Q: The target is a bacterial DUF4160 domain-containing protein: MPTVKNISSPYRFFFYSFDCNEPMHVHVQRERMACKFWLEPIALSKNHGFTSKELNTIREIIYNNRNKIVEAWHEHCGEASRSEN

The starting binder is a nanobody, numbered sequentially rather than by an antibody scheme: QVQLQESGGGLVQAGGSLKLSCTASGLTFSDYTMGWFRQIARKKREFVASIIVWNDYTNYLDSVKGRFIISRDDAKNTLYLQMNSLKPEDTAVYYCAAGSPDKEGLRPSEYDYWGQGTQVTVSS

Where do they meet?

A: On target strands carrying Arg12, Phe14, His27, Gln29, Ala34, Cys35, Lys36, Lys46 and His48, and on loops carrying Met1, Tyr16, Ser17, Phe18 and Arg32. All structures and binding effects here are computed, not measured. Each mutant of the binder is compared with the template, the best design so far.

Q: In CDR3, Pro101 lies against target Gln29 and hydrogen-bonds through its backbone to target Tyr16, while Leu106 makes no lasting contact. What does Pro101Leu + Leu106Tyr do to binding?

A: Predicted binding becomes much stronger, and this mutant becomes the template. Leu101 keeps those contacts and adds target Arg32 and Ala34. Binder Trp54 gains target His27 and a hydrogen bond to Tyr16 but leaves Asn47, while binder Tyr57 loses hydrogen bonds to target Glu22 and Lys36. Tyr106 makes no lasting contact, so leucine filling space seems the likelier cause, though neither substitution is tested alone.

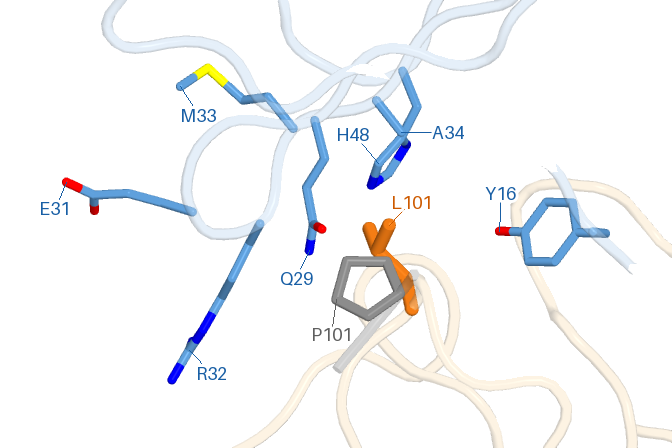
Pro101Leu near target Tyr16, Gln29, Arg32 and Ala34, with the old side chain gray, the new one orange and target residues blue. The close-ups each come from a single predicted structure, whose polar contacts are dashed; only those that persist from model to model count as bonds in the text.

Q: Glu104 in CDR3 touches target Met1, Tyr16, Ser17 and Phe18, hydrogen-bonding to Ser17's side chain and backbone. What would you expect from shortening it and restoring the proline, in Leu101Pro + Glu104Asp?

A: Probably much weaker binding. No reliable pose emerges, so contacts cannot be read. Both side chains lose reach, which may cost packing at two places.

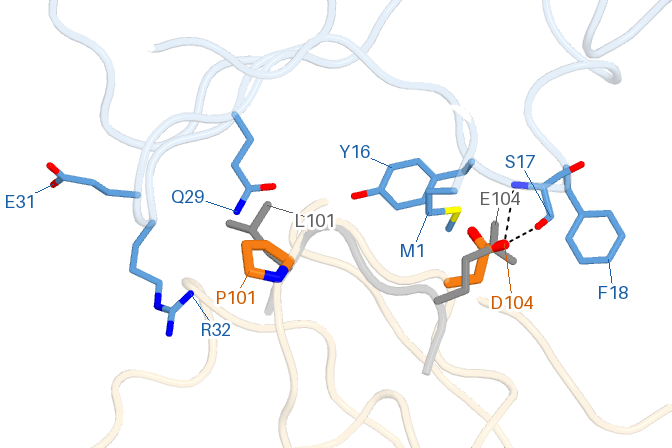
Leu101Pro + Glu104Asp with target Tyr16, Ser17, Phe18, Gln29 and Arg32.

Q: Asp102 in CDR3 forms a salt bridge with target Arg12 and rests on Phe14 and Gln29. Rate Asp102Gly + Glu104Asp for affinity.

A: Negative, in the prediction. Gly102 offers only a backbone hydrogen bond to target Arg12, and Asp104 holds Ser17 but misses Phe18. Binder Trp54 loses its recent gains and Leu101 leaves target Gln29, although Tyr57 recovers its hydrogen bonds. The missing salt bridge and the shorter acid could both contribute.

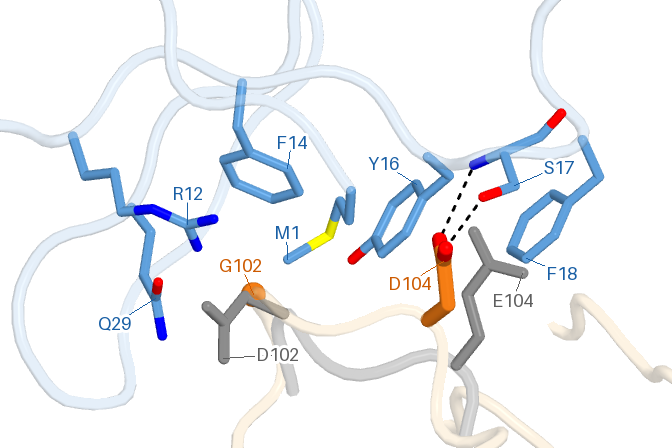
Asp102Gly + Glu104Asp with target Arg12, Phe14, Ser17, Phe18 and Gln29.

Q: Tyr57 in CDR2 rests on target Phe18, and Leu101 on target Gln29, Arg32 and Ala34. What follows from Tyr57Asn + Leu101Ala?

A: Modelled binding becomes far weaker, with no dependable pose. Both substitutions remove nonpolar surface, a plausible cause, but their shares cannot be separated.

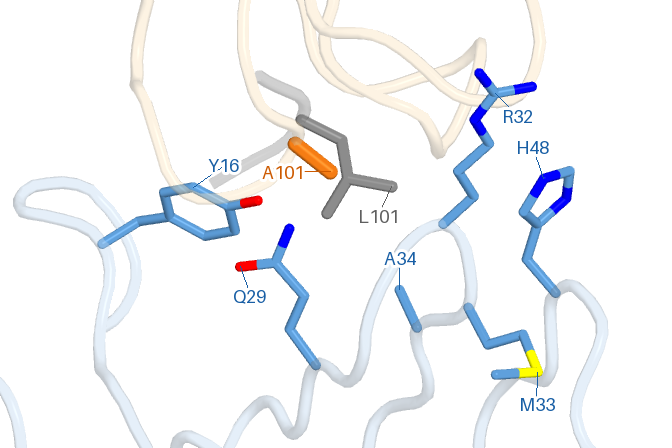
Leu101Ala with target Tyr16, Gln29, Arg32 and Ala34.

Q: Ile52 in CDR2 sits against target Tyr16 and Phe18. What should Ile52Met do?

A: It is expected to weaken binding greatly. Methionine touches the same rings, but binder Trp54 loses its hydrogen bond to target Tyr16. Perhaps branched isoleucine supports this region better than a flexible chain does.

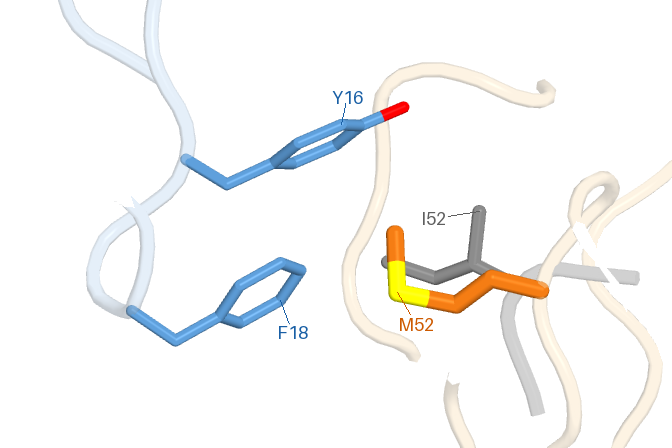
Ile52Met beside target Tyr16 and Phe18.

Q: Tyr57's one steady partner is target Phe18. How does Tyr57His rate?

A: Positive for predicted affinity, and this mutant becomes the template. The smaller ring rests on the same phenylalanine, so the contacts do not explain the gain.

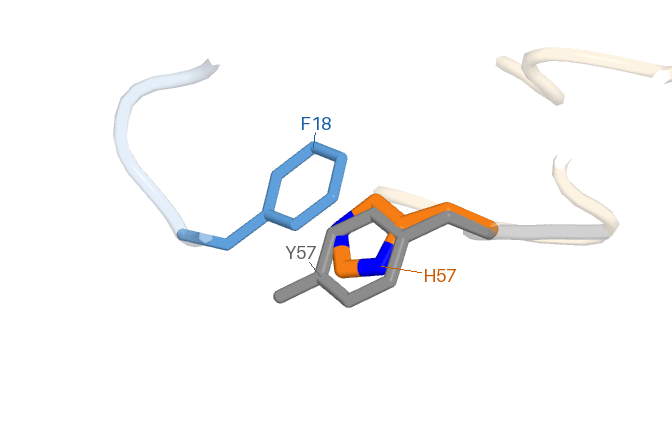
Tyr57His beside target Phe18.

Q: Ser30 in CDR1 hydrogen-bonds through its backbone to target His48, and Leu101 lies on target Gln29, Arg32 and Ala34. What consequence does Ser30Phe + Leu101Tyr have?

A: Computed binding becomes much weaker, and the binder finds no convincing placement. Either new ring might crowd the interface.

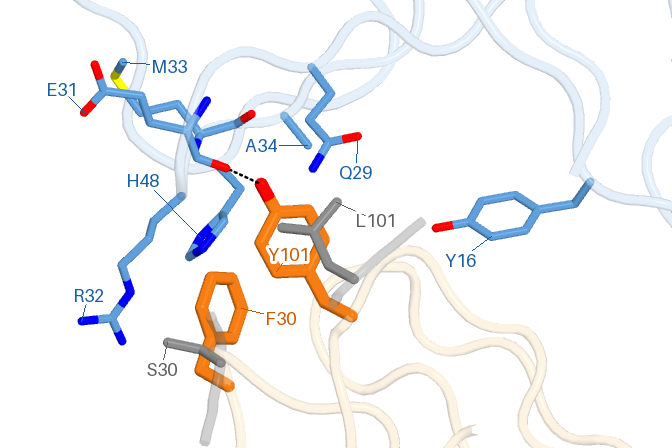
Ser30Phe + Leu101Tyr with target Tyr16, Gln29, Arg32, Ala34 and His48.

Q: Ser100 in CDR3 hydrogen-bonds to target Gln29, and Ile52 meets target Tyr16 and Phe18. What do you expect of Ile52Leu + Ser100Leu?

A: Probably a large loss of binding, with the predicted pose too uncertain to read. Leu100 has no hydroxyl for hydrogen bonding, and Leu52 branches at a different carbon from isoleucine. Either could matter.

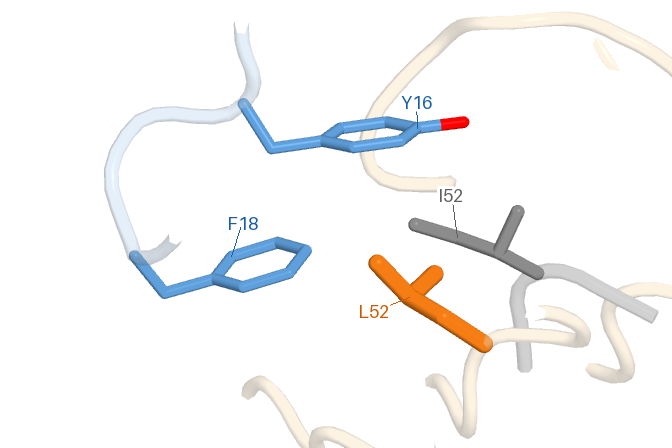
Ile52Leu beside target Tyr16 and Phe18.

Q: His57 touches target Phe18, while Glu104 spans target Met1 and the Tyr16 to Phe18 loop. Rate His57Tyr + Glu104Asp.

A: Strongly negative, as modelled. Both new residues keep the old partners, so the contacts give no reason. The mutant does undo the earlier gain at position 57, and the shorter acid may add to that cost.

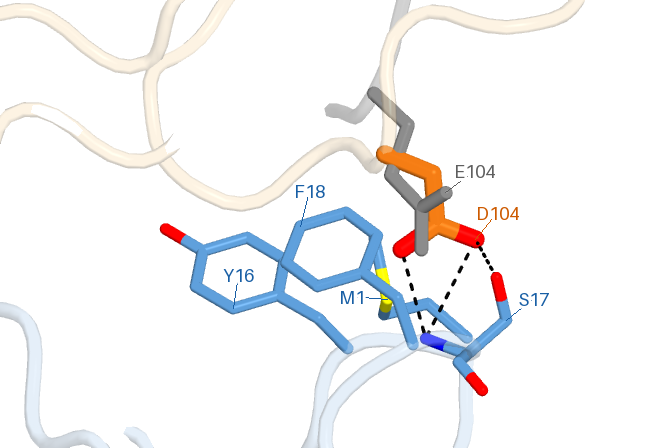
Glu104Asp with target Met1, Tyr16, Ser17 and Phe18.

Q: Binder Tyr32, in CDR1, lies against target Arg32 and hydrogen-bonds to it. How does Tyr32Gln affect binding?

A: Predicted binding falls sharply. Gln32 has no stable contact with the target, and the pose shifts. An aromatic ring gives arginine a broad surface to lie on, which glutamine presumably cannot replace.

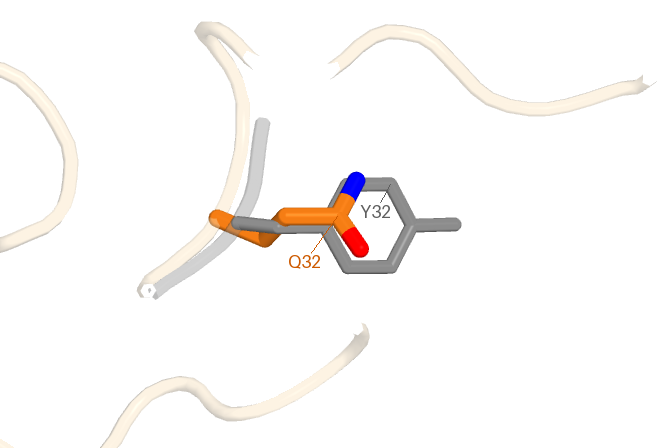
Tyr32Gln, with the old binder laid onto the new pose and no target residue near enough to draw.

Q: Asn55 in CDR2 only grazes target Tyr16, Phe18, His27 and Lys46. What would you expect from Asn55Ile?

A: Stronger binding in the prediction, making this the template. Ile55 settles against target Tyr16 and Phe18, where a hydrophobic side chain likely suits the rings better than an amide. The gain comes even though binder Trp54 loses a backbone hydrogen bond to target Lys46, and Leu101 leaves target Arg32.

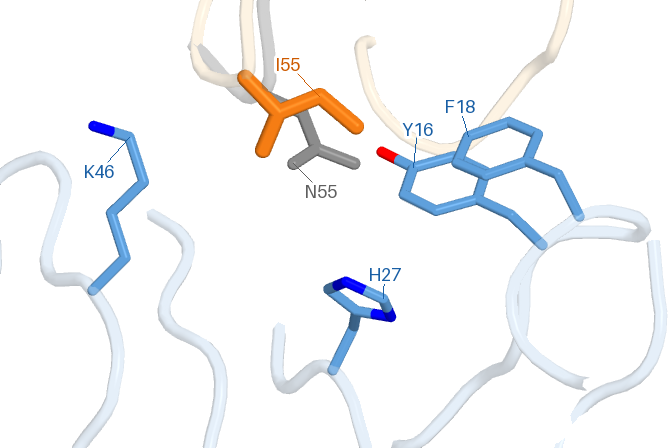
Asn55Ile with target Tyr16, Phe18, His27 and Lys46.

Q: Ile52 now shares target Tyr16 and Phe18 with Ile55. Rate Ile52Met on this template.

A: Negative for computed affinity. Met52 keeps both partners, and binder Leu101 even regains target Arg32. Trp54 keeps its hydrogen bond this time, so that loss cannot be the whole explanation for methionine. Shape or flexibility may be the common factor.

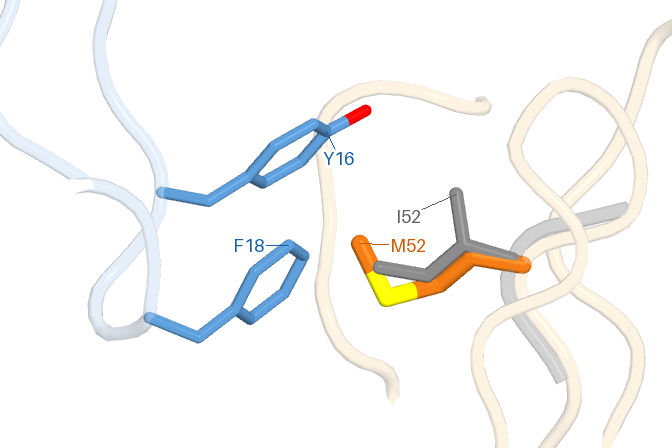
Ile52Met with target Tyr16 and Phe18.

Q: Here Glu104 lies along target Tyr16, Ser17 and Phe18, with both hydrogen bonds to Ser17. What does Glu104Asp do alone?

A: Modelled binding becomes weaker. Asp104 keeps the hydrogen bonds and target Phe18, and touches Met1, but no longer nestles against Tyr16 and Ser17. With charge unchanged, glutamate's extra methylene probably allows a better fit along this loop.

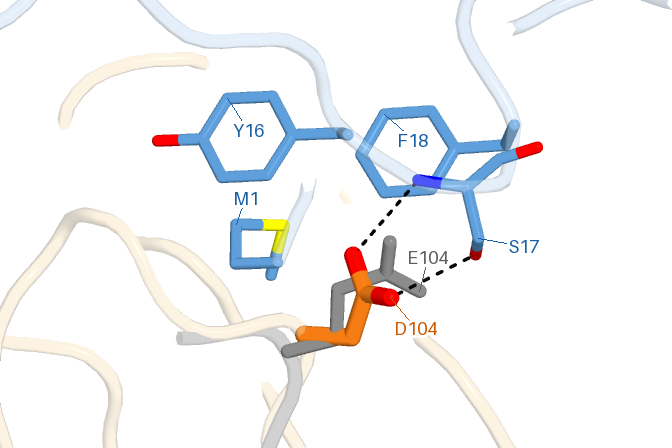
Glu104Asp beside target Met1, Tyr16, Ser17 and Phe18.

Q: His57 still rests on target Phe18, and Glu104 on the same loop. What should His57Tyr + Glu104Asp do with Ile55 present?

A: It is expected to weaken binding. Tyr57 keeps target Phe18, but Asp104 touches only Ser17, and binder Asp102 loses its packing against target Arg12. Since aspartate alone is unfavorable, it could account for the decline.

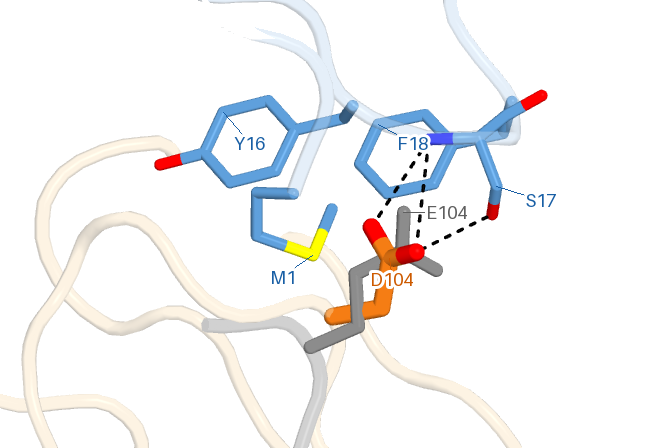
Glu104Asp near target Met1, Tyr16, Ser17 and Phe18.

Q: Binder Tyr32 still packs against and hydrogen-bonds to target Arg32. How does Tyr32Arg rate?

A: Negative for predicted affinity. Two positive charges now sit close together and likely repel. Hydrogen bonds from binder Asp31 to target His48 and from binder Ser100 to target Gln29 also disappear. Like glutamine, arginine lacks the aromatic ring.

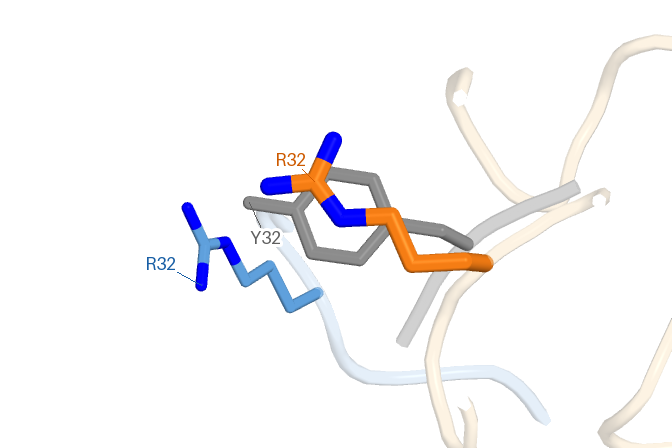
Binder Tyr32Arg beside target Arg32.

Q: What consequence does His57Tyr have alone, at its contact with target Phe18?

A: Essentially none in the prediction, so the template keeps histidine. Either ring rests on that phenylalanine. Histidine's earlier advantage is not evident with Ile55 present, which also points toward Asp104 as the cost in the double mutant on this template.

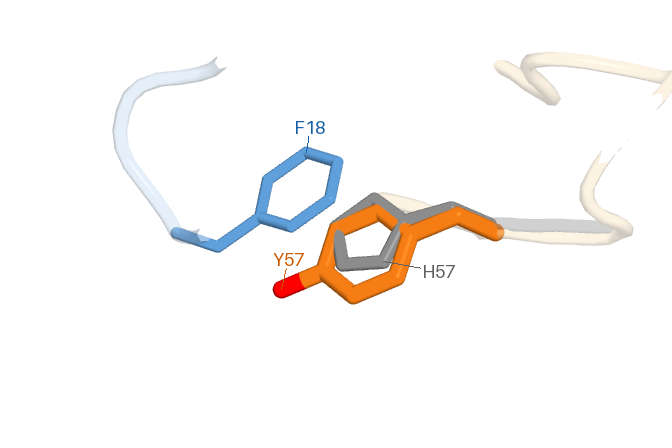
His57Tyr beside target Phe18.

Q: And what do you expect from Glu104Ala, where glutamate hydrogen-bonds to target Ser17 and touches Tyr16 and Phe18?

A: Much weaker binding, as computed. Ala104 makes no lasting contact. Binder Trp54 also loses target His27 and its hydrogen bond to Tyr16, and binder Ser100 its bond to target Gln29. This suggests that glutamate anchors the loop and steadies contacts well beyond its own.

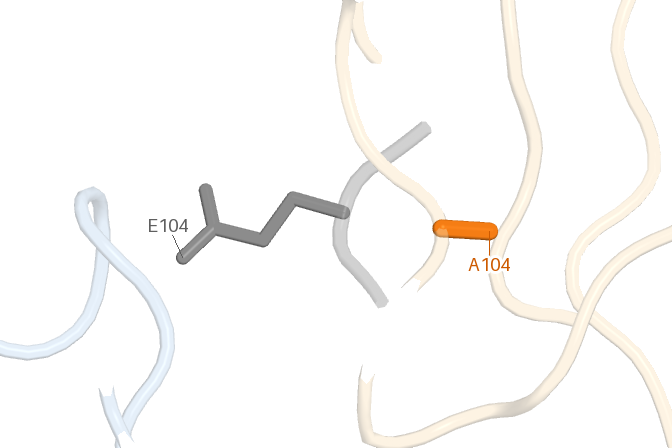
Glu104Ala, with the old binder laid onto the new pose and no target residue within drawing range.

Q: Which design is best overall?

A: The one carrying Asn55Ile + Tyr57His + Pro101Leu + Leu106Tyr: QVQLQESGGGLVQAGGSLKLSCTASGLTFSDYTMGWFRQIARKKREFVASIIVWIDHTNYLDSVKGRFIISRDDAKNTLYLQMNSLKPEDTAVYYCAAGSLDKEGYRPSEYDYWGQGTQVTVSS

Its modelled interface is confident, and it is predicted to bind far better than the starting nanobody.

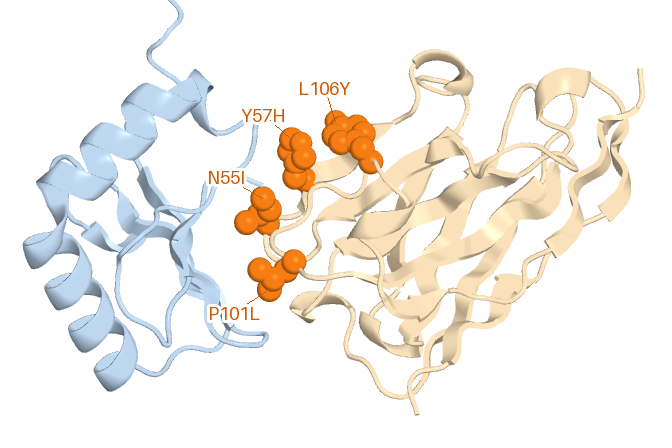
The whole final complex, with the target pale blue, the binder pale orange and side chains that differ from the start as orange spheres.

Q: What does this target want from a binder?

A: The predictions favor close cover of target Tyr16 and Phe18, with branched hydrophobic isoleucines at binder positions 52 and 55 and a ring, histidine or tyrosine, at 57. They favor glutamate at 104, long enough to lie along that loop while hydrogen-bonding to target Ser17, and tyrosine at 32 against target Arg32.

Leu101 appears to suit target Gln29 and Ala34, Asp102 pairs with target Arg12, and Ser100 hydrogen-bonds to target Gln29, though these positions change only in double mutants. Binder Trp54 spans target Tyr16, His27, Ala34, Cys35, Lys46 and His48, but is never varied.

The predictions argue against shortening Glu104, putting methionine at 52, or trading the ring of Tyr32 for an amide or a positive charge. Even similar side chains that keep the same partners can lower predicted affinity.